# Nanobody variants against a Bacillota 8-oxo-dGTP diphosphatase

The target is 8-oxo-dGTP diphosphatase from Bacillota, an enzyme that breaks down an oxidized nucleotide. The site spans a partly acidic loop, several strands and a neighboring helical region.

Target sequence: MEHRKNIVVVLKGLILHKGTVLIVQRAPHDEVGGGTWELVGGGMRFGEELEAALIREIEEEVGLTVTVEKVLYAATFQTHPTRQVVILTYLCTSEQHEVILSKEHIHYCWATKDEARQLLPPAIVYDFEKNGVFSLAEWR

Starting nanobody sequence: QLQLVESGGGLVQAGGSMRLSCAASGTIDNYAMGWHRQAPGKQRELVAKIDGDRTYYDDSVKGRFTISRDNTKNTVYLQMNSLKVEDTAVYYCAAASAYTGELAYWGQGTQVTVSS

Predicted starting complex, target first:
């Protein structure tokens, strides 16, 4: 029996606090993808509303309660021959800056634009350039 | 669909050198690229990876192996120097998604055998 093909929705938050954006580093594993930097977020569950799912993931991963402001961009790609991911990246704001990481991440950074360009994977930086994310006036 | 094809494996004497290549069927700019290996009876282990300008090496190969990439040829290389019998394994090229960290694509592998 062939393994069925799936499309999953992953929500990411570009979380602003006083001109900086929160990025997090994945925990190391014995694989090429371990230890990379990313935006906070995670998979949507069946039956969830989009913004509610993002708020839940942010609280679980970094302990912040955020306001979701608007969608910034969408992207899609395969992560496996039978798995396609749709990314929805939202602008979020936080009044808090104290981060409590889950086990999934080992470091965090409240990053300037330049720090994000240096730390984030090239694919994410490319999407930020393409979609004008680095032009957000609120981000130093 | 990115296809990864390894080449350059074979038999080599201990203390020798070998260069593995991984040719991709499309652009690799958006992937973290790397090499895993699996020795008989062992679990697959990360050997080296490259993401943008950043490299990582397993402690067992640090100073002996060098990973590099040529994005104009969509190719990743693993230069292996001072080879040891313990480096004998099937070597797999892999590409990882930036957004999820998941391994998206694997090659079929190339055998490296180091004889004493």
């Amino acid at each position: 029996m062939e393994h069925r093909k799936n499309i999953v929705v992953v929500l990411k938050g570009l979380i602003l606090h006083k001109g900086t954006v929160l990025i997090v580093q994945r925990a190391p594993h014995d694989e090429v993808g371990g230890g990379t930097w990313e935006l906070v977020g995670g998979g949507m569950r069946f039956g969830e509303e989009l913004e509610a799912a993002l708020i839940r993931e942010i609280e679980e991963e970094v302990g912040l309660t955020v306001t979701v402001e608007k969608v910034l961009y969408a992207a899609t790609f395969q992560t496996h021959p039978t798995r396609q991911v749709v990314i929805l990246t939202y602008l979020c704001t936080s009044e808090q800056h104290e981060v409590i990481l889950s086990k999934e991440h080992i470091h965090y950074c409240w990053a300037t634009k330049d720090e994000a360009r240096q730390l984030l994977p090239p694919a994410i930086v490319y999407d930020f350039e393409k979609n004008g994310v680095f032009s957000l006036a609120e981000w130093r | 669909q990115l296809q990864l094809v390894e080449s350059g494996g074979g038999l080599v004497q201990a203390g020798g050198s070998m260069r593995l290549s991984c040719a991709a069927s499309g652009t690799i700019d958006n992937y973290a690229m790397g090499w895993h290996r699996q020795a008989p009876g062992k679990q697959r282990e990360l050997v080296a990876k490259i993401d943008g300008d950043r490299t990582y090496y397993d402690d067992s190969v640090k100073g002996r192996f060098t990973i590099s990439r040529d994005n104009t040829k969509n190719t990743v290389y693993l230069q292996m120097n001072s080879l040891k019998v313990e480096d004998t394994a099937v070597y797999y090229c892999a590409a990882a998604s930036a957004y999820t960290g998941e391994l998206a694509y694997w090659g079929q592998g190339t055998q490296v055998t180091v004889s004493s």

Residues are numbered sequentially along each chain, not by an antibody scheme. All structures and binding effects here are computed, and none is measured. Each mutant is ranked against the parent sequence, meaning the best design so far, which changes only when a mutant outranks it.

1. How does Y99L/G101W/L103Y compare with the starting sequence? It is predicted to bind worse. In CDR3, binder Tyr99 lies against target Phe77, Ile87 and Ile124 and hydrogen-bonds to Tyr73 and Asp127. Binder Gly101 grazes target Arg26, and binder Leu103 rests on target Glu31 and Val32. The mutant cannot be placed reliably, so either the lost ring or the added bulk could be responsible.

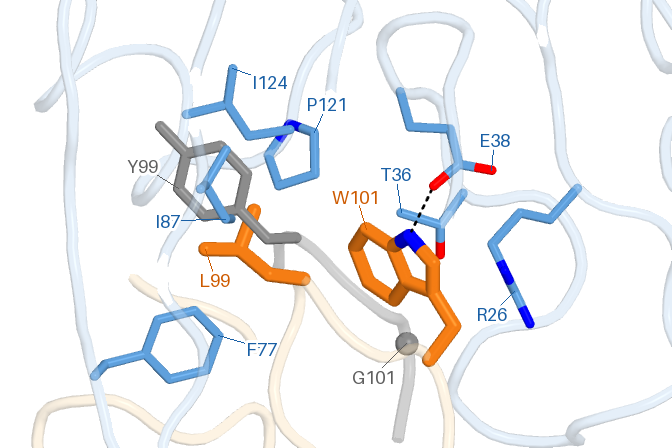
Y99L and G101W, with old side chains gray, new ones orange and target residues, including Arg26, Phe77 and Ile124, blue. In every panel, a dashed line is a polar contact in that particular model; the text follows the consensus of the predictions, so the two can differ.

2. What does A32I do in CDR1? This mutant is expected to be a stronger binder and becomes the parent sequence. Binder Ala32 hardly reaches target Val32, whereas isoleucine packs against both Val32 and Thr36. The larger hydrophobic side chain probably fills spare room.

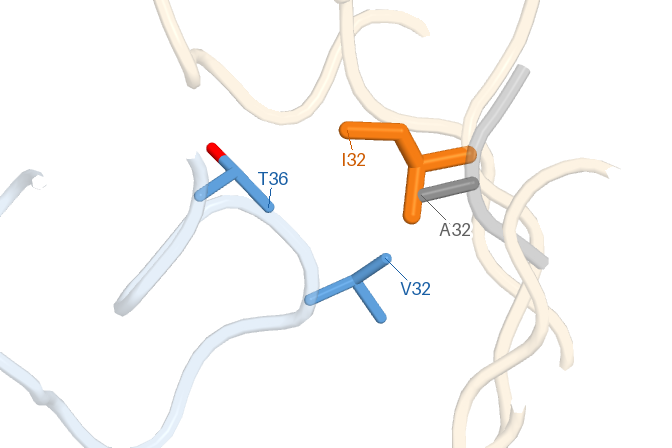
A32I beside target Val32 and Thr36.

3. What follows from S97N/Y99F/Y105H? The mutant is predicted to bind better, and all three mutations carry forward. Binder Phe99 gives up the hydroxyl's hydrogen bonds but stays against target Phe77, Ile87 and Ile124, a nonpolar patch suited to its ring. Binder Asn97 adds a backbone hydrogen bond to target Arg26, while binder His105 makes no lasting contact. No single mutation can be credited.

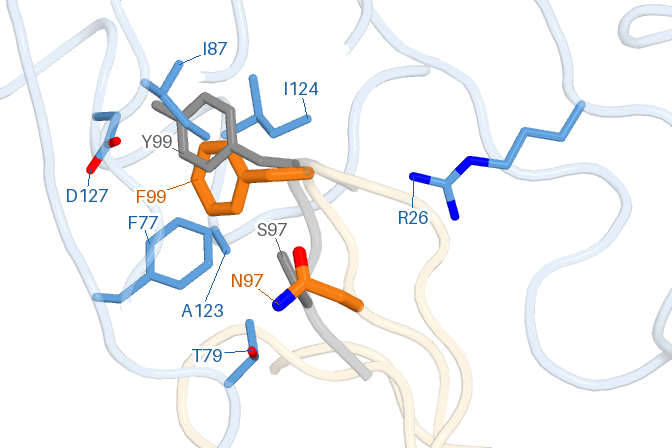
Y99F and S97N with target Arg26, Phe77, Ile87 and Ile124.

4. How does R54I/F99Y/L103I fare? It is predicted to bind far worse, with no dependable model of the complex. In the parent sequence, binder Arg54 in CDR2 hydrogen-bonds to the backbone of target Arg117, Gln118 and Leu120. An isoleucine side chain cannot do this, which is a plausible cause, although the other mutations may contribute.

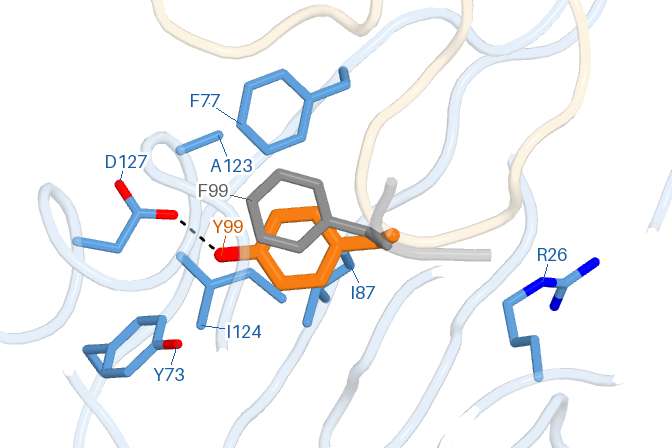
F99Y among target Tyr73, Phe77, Ile124 and Asp127.

5. What is the effect of D51F alone? A much weaker binder is expected. Binder Asp51 in CDR2 sits against target Pro121 and Pro122. The mutant has no trustworthy placement, perhaps because these rigid prolines leave too little room for a phenyl ring.

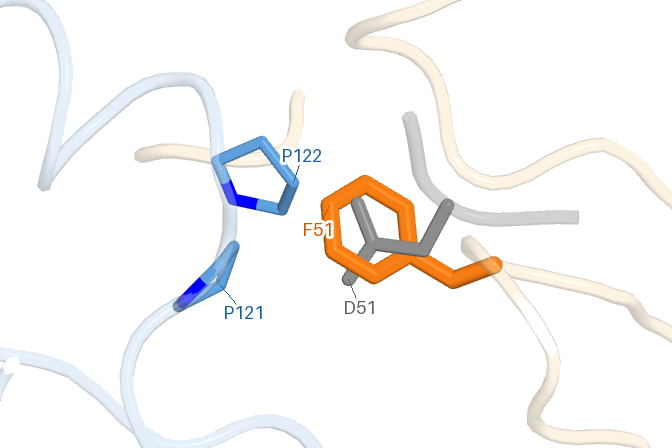
D51F next to target Pro121 and Pro122.

6. Where does G52D/F99Y rank? It is predicted to bind far worse, and its position on the target is uncertain. Binder Gly52 just brushes target Pro122, so aspartate may crowd that spot or bring unwelcome charge beside binder Asp51. Its effect cannot be separated from that of F99Y.

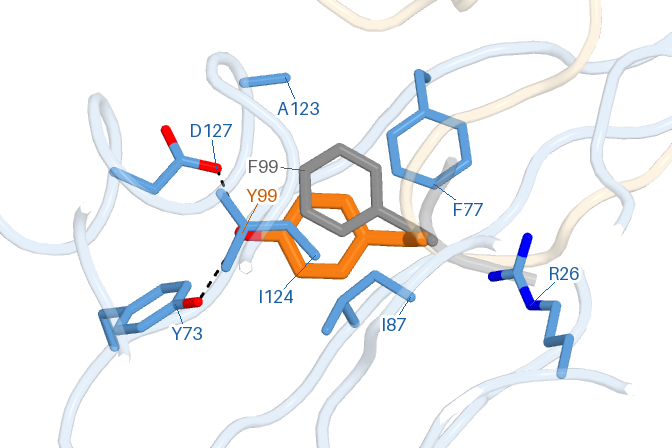
F99Y with target Arg26, Tyr73, Phe77 and Asp127.

7. What happens with D29S/F99Y/L103I? This mutant is expected to be a weaker binder. Binder position 29 has no stable contact before or after. Binder Tyr99 regains hydrogen bonds to target Tyr73 and Asp127, and binder residue 103 moves from target Asp30 to Glu31 and Val32. Elsewhere, binder Tyr31 loses its hydrogen bond to target Thr79, and framework His36 and Leu46 lose theirs to target Glu31, possibly outweighing the gains. This milder decline also points to R54I as the main liability in mutant 4.

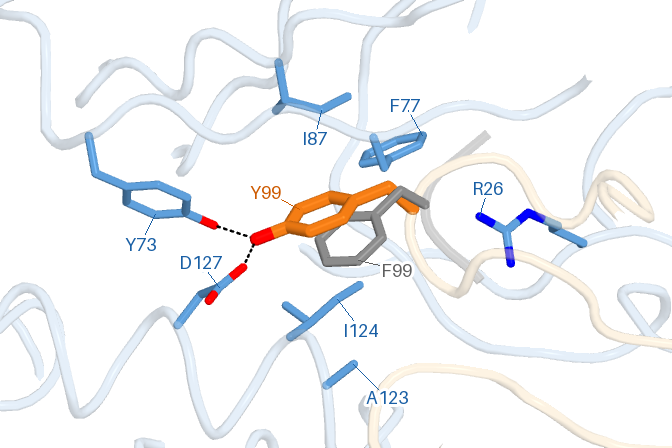
F99Y near target Tyr73, Ile87 and Asp127.

8. What comes of I32L/E102D? The pair is predicted to bind worse. Binder Leu32 only skims target Val32 and Thr36, where isoleucine fits closely. Binder Asp102 keeps the salt bridge to target Arg83 but loses glutamate's hydrogen bond and packing with target Thr79. Shape and reach seem to matter, though the share of each is unknown.

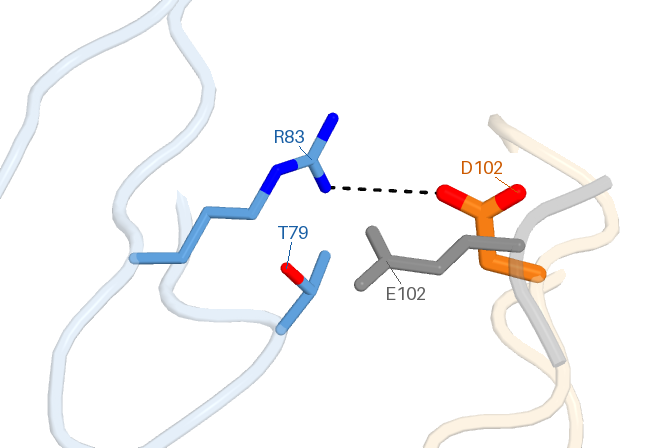
E102D with target Thr79 and Arg83.

9. How does R54E compare with the parent sequence? It is predicted to bind far worse and yields no reliable complex. Binder Arg54 presumably donates its hydrogen bonds to the backbone carbonyls of target Arg117, Gln118 and Leu120. Glutamate cannot donate them and would face those oxygens with a negative charge.

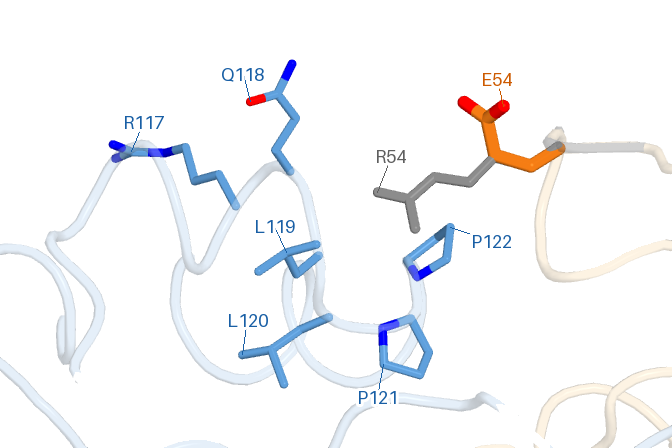
R54E laid onto the parent sequence's pose, with target residues Arg117 through Pro122.

10. What does A98D/F99Y/T100Y do to binding? The mutant is expected to be a much weaker binder. Binder Ala98 touches target Pro121 while its backbone bonds to target Arg26, and binder Thr100 lightly meets target Val10, Phe77 and Val85. Charge or bulk may disrupt this largely nonpolar fit, but without a credible structure the cause stays open.

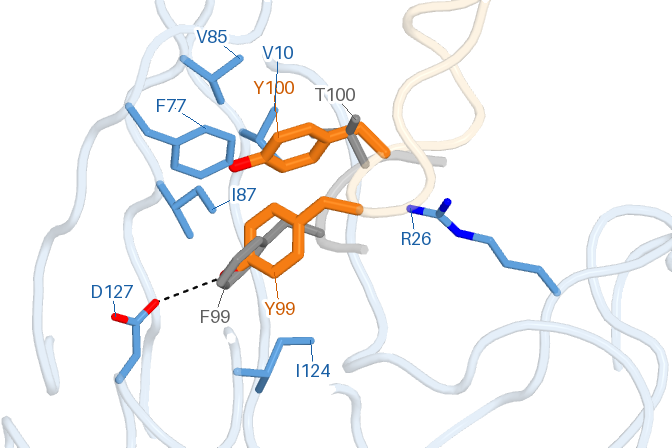
F99Y and T100Y among target Val10, Arg26, Phe77 and Val85.

11. What is the result of A95L/E102D/L103I? It is predicted to bind far worse, with no settled binding mode. Binder Ala95 sits at the edge of target Val32, where leucine may not fit. The other two mutations have each appeared in lower-ranked mutants, so the blame may be shared.

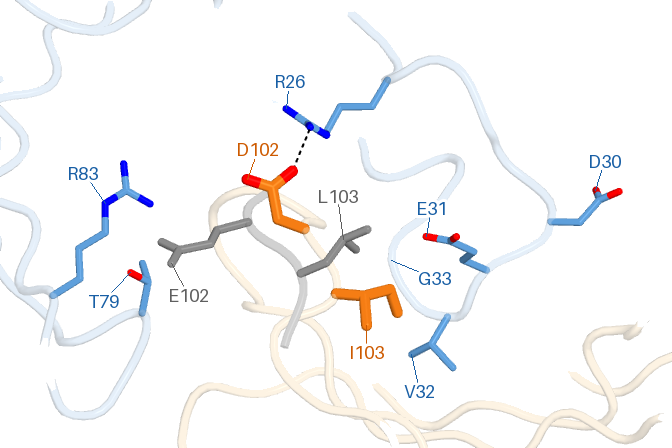
L103I and E102D with target Asp30, Glu31, Val32, Thr79 and Arg83.

12. How does K49I/L103K turn out? A far weaker binder is expected, and the complex cannot be modelled with confidence. Binder Lys49 hydrogen-bonds to the backbone of target Glu31 and Val32, which isoleucine's side chain cannot do. Binder Leu103 lies on target Asp30, and any attraction a lysine offers there appears insufficient.

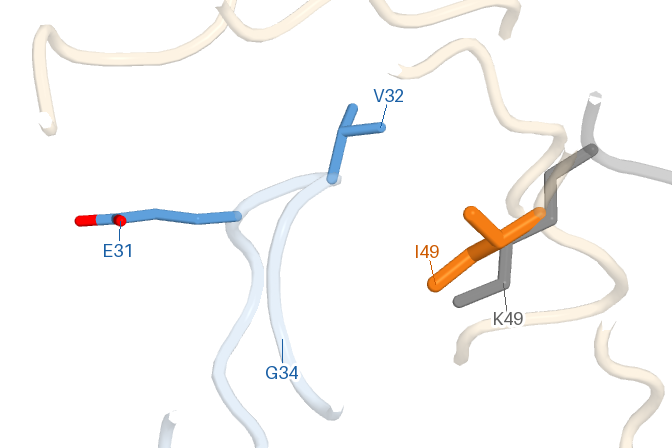
K49I beside target Glu31, Val32 and Gly34.

13. What does A95Q do by itself? The mutant is predicted to bind far worse. Binder Gln95 loses alanine's faint contact with target Val32, which hardly explains so large a change. The effect may be indirect, since hydrogen bonds from binder Tyr31 to target Thr79, and from binder His36 and Leu46 to target Glu31, also disappear.

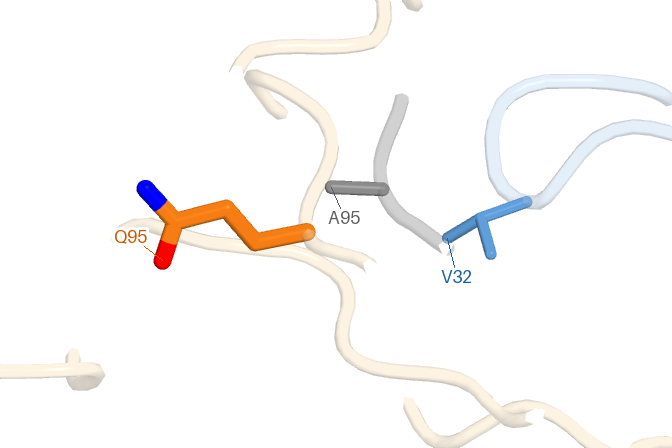
A95Q with target Val32.

14. Where does N30M/K49S stand? It is expected to be a much weaker binder. The nanobody shifts, and its residue 30 moves from target Phe77 to Ala123 and Tyr126. Binder Ser49 still bonds to the backbone of target Val32 but not Glu31, perhaps because it is too short. Either mutation could drive the shift.

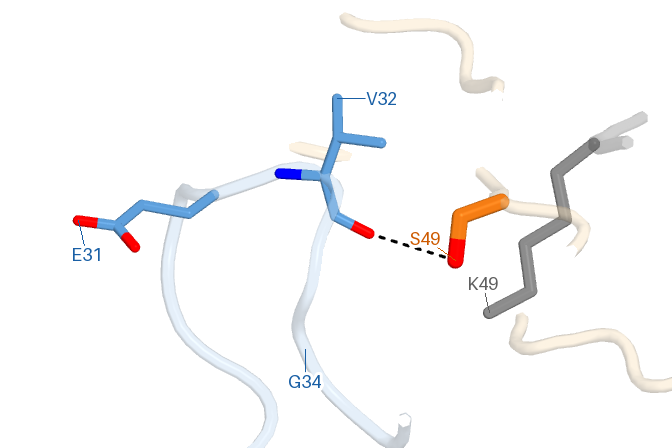
K49S near target Glu31, Val32 and Gly34.

15. What is the effect of T100N? This mutant is predicted to bind far worse. Binder Asn100 gains a backbone hydrogen bond to target Arg26, but the nanobody repositions and its Ile32 leaves target Thr36. Threonine's branched, partly nonpolar side chain probably suits the space by target Val10, Phe77 and Val85 better than an amide does.

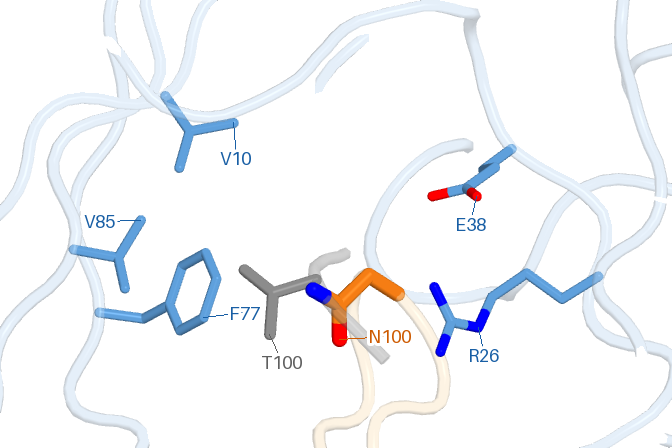
T100N among target Val10, Arg26, Glu38, Phe77 and Val85.

16. How does G34W/G101N fare? It is predicted to bind better and becomes the parent sequence. Both glycines make only marginal contact, whereas binder Trp34 covers target Val32 and Gly33, and binder Asn101 hydrogen-bonds to target Arg26. Binder Leu103 and His105 also close on target Val32, although binder Ile32 leaves it and the framework bonds to target Glu31 are lost. The gain could come from either mutation or both.

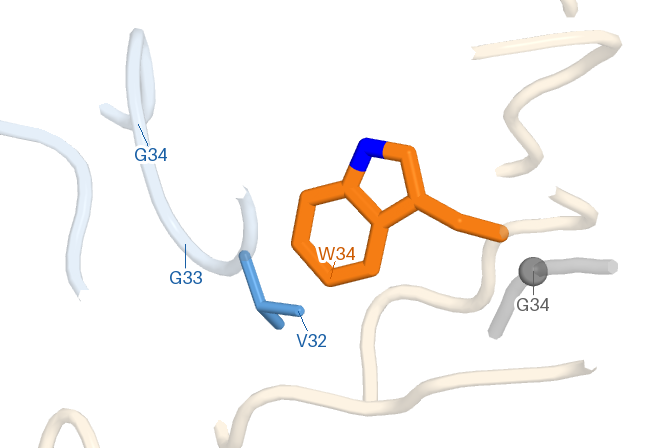
G34W beside target Val32, Gly33 and Gly34.

The best design overall is mutant 16, which carries A32I/G34W/S97N/Y99F/G101N/Y105H. It is predicted to bind far better than the start, and its interface is modelled with confidence.

Final sequence: QLQLVESGGGLVQAGGSMRLSCAASGTIDNYIMWWHRQAPGKQRELVAKIDGDRTYYDDSVKGRFTISRDNTKNTVYLQMNSLKVEDTAVYYCAAANAFTNELAHWGQGTQVTVSS

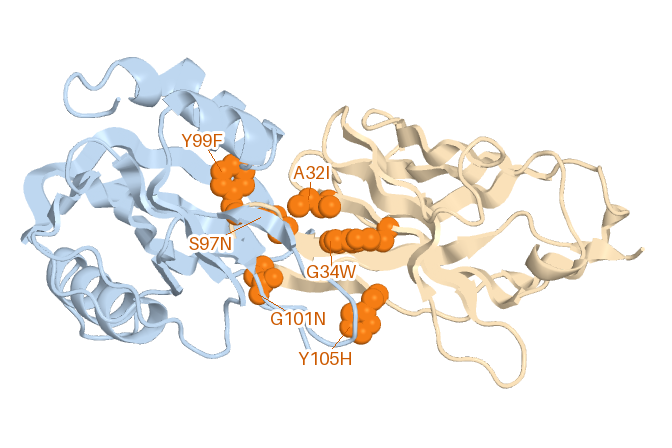
The whole final complex, with the target pale blue, the binder pale orange and side chains that differ from the start as orange spheres.

The predictions favor a binder that surrounds target Val32, Gly33 and Thr36 with hydrophobic side chains, here binder Ile32, Trp34 and Leu103. Of these, only isoleucine's benefit is shown in isolation. They also favor an aromatic ring at binder position 99 against target Phe77 and Ile124. Phenylalanine ranks above tyrosine there, though always alongside other mutations.

Among polar contacts, the predictions favor binder Arg54 for bonding to the target backbone around Gln118, and the long acidic Glu102 for reaching both target Thr79 and Arg83. Target Arg26 is met by binder Asn101 and the backbone of binder residues 97 and 98. The changes to avoid in the binder are a negative charge at 54, a bulky ring at 51, a longer side chain at 95 and asparagine in place of Thr100. Replacing binder Lys49 also looks unfavorable, although that evidence comes only from combined mutations.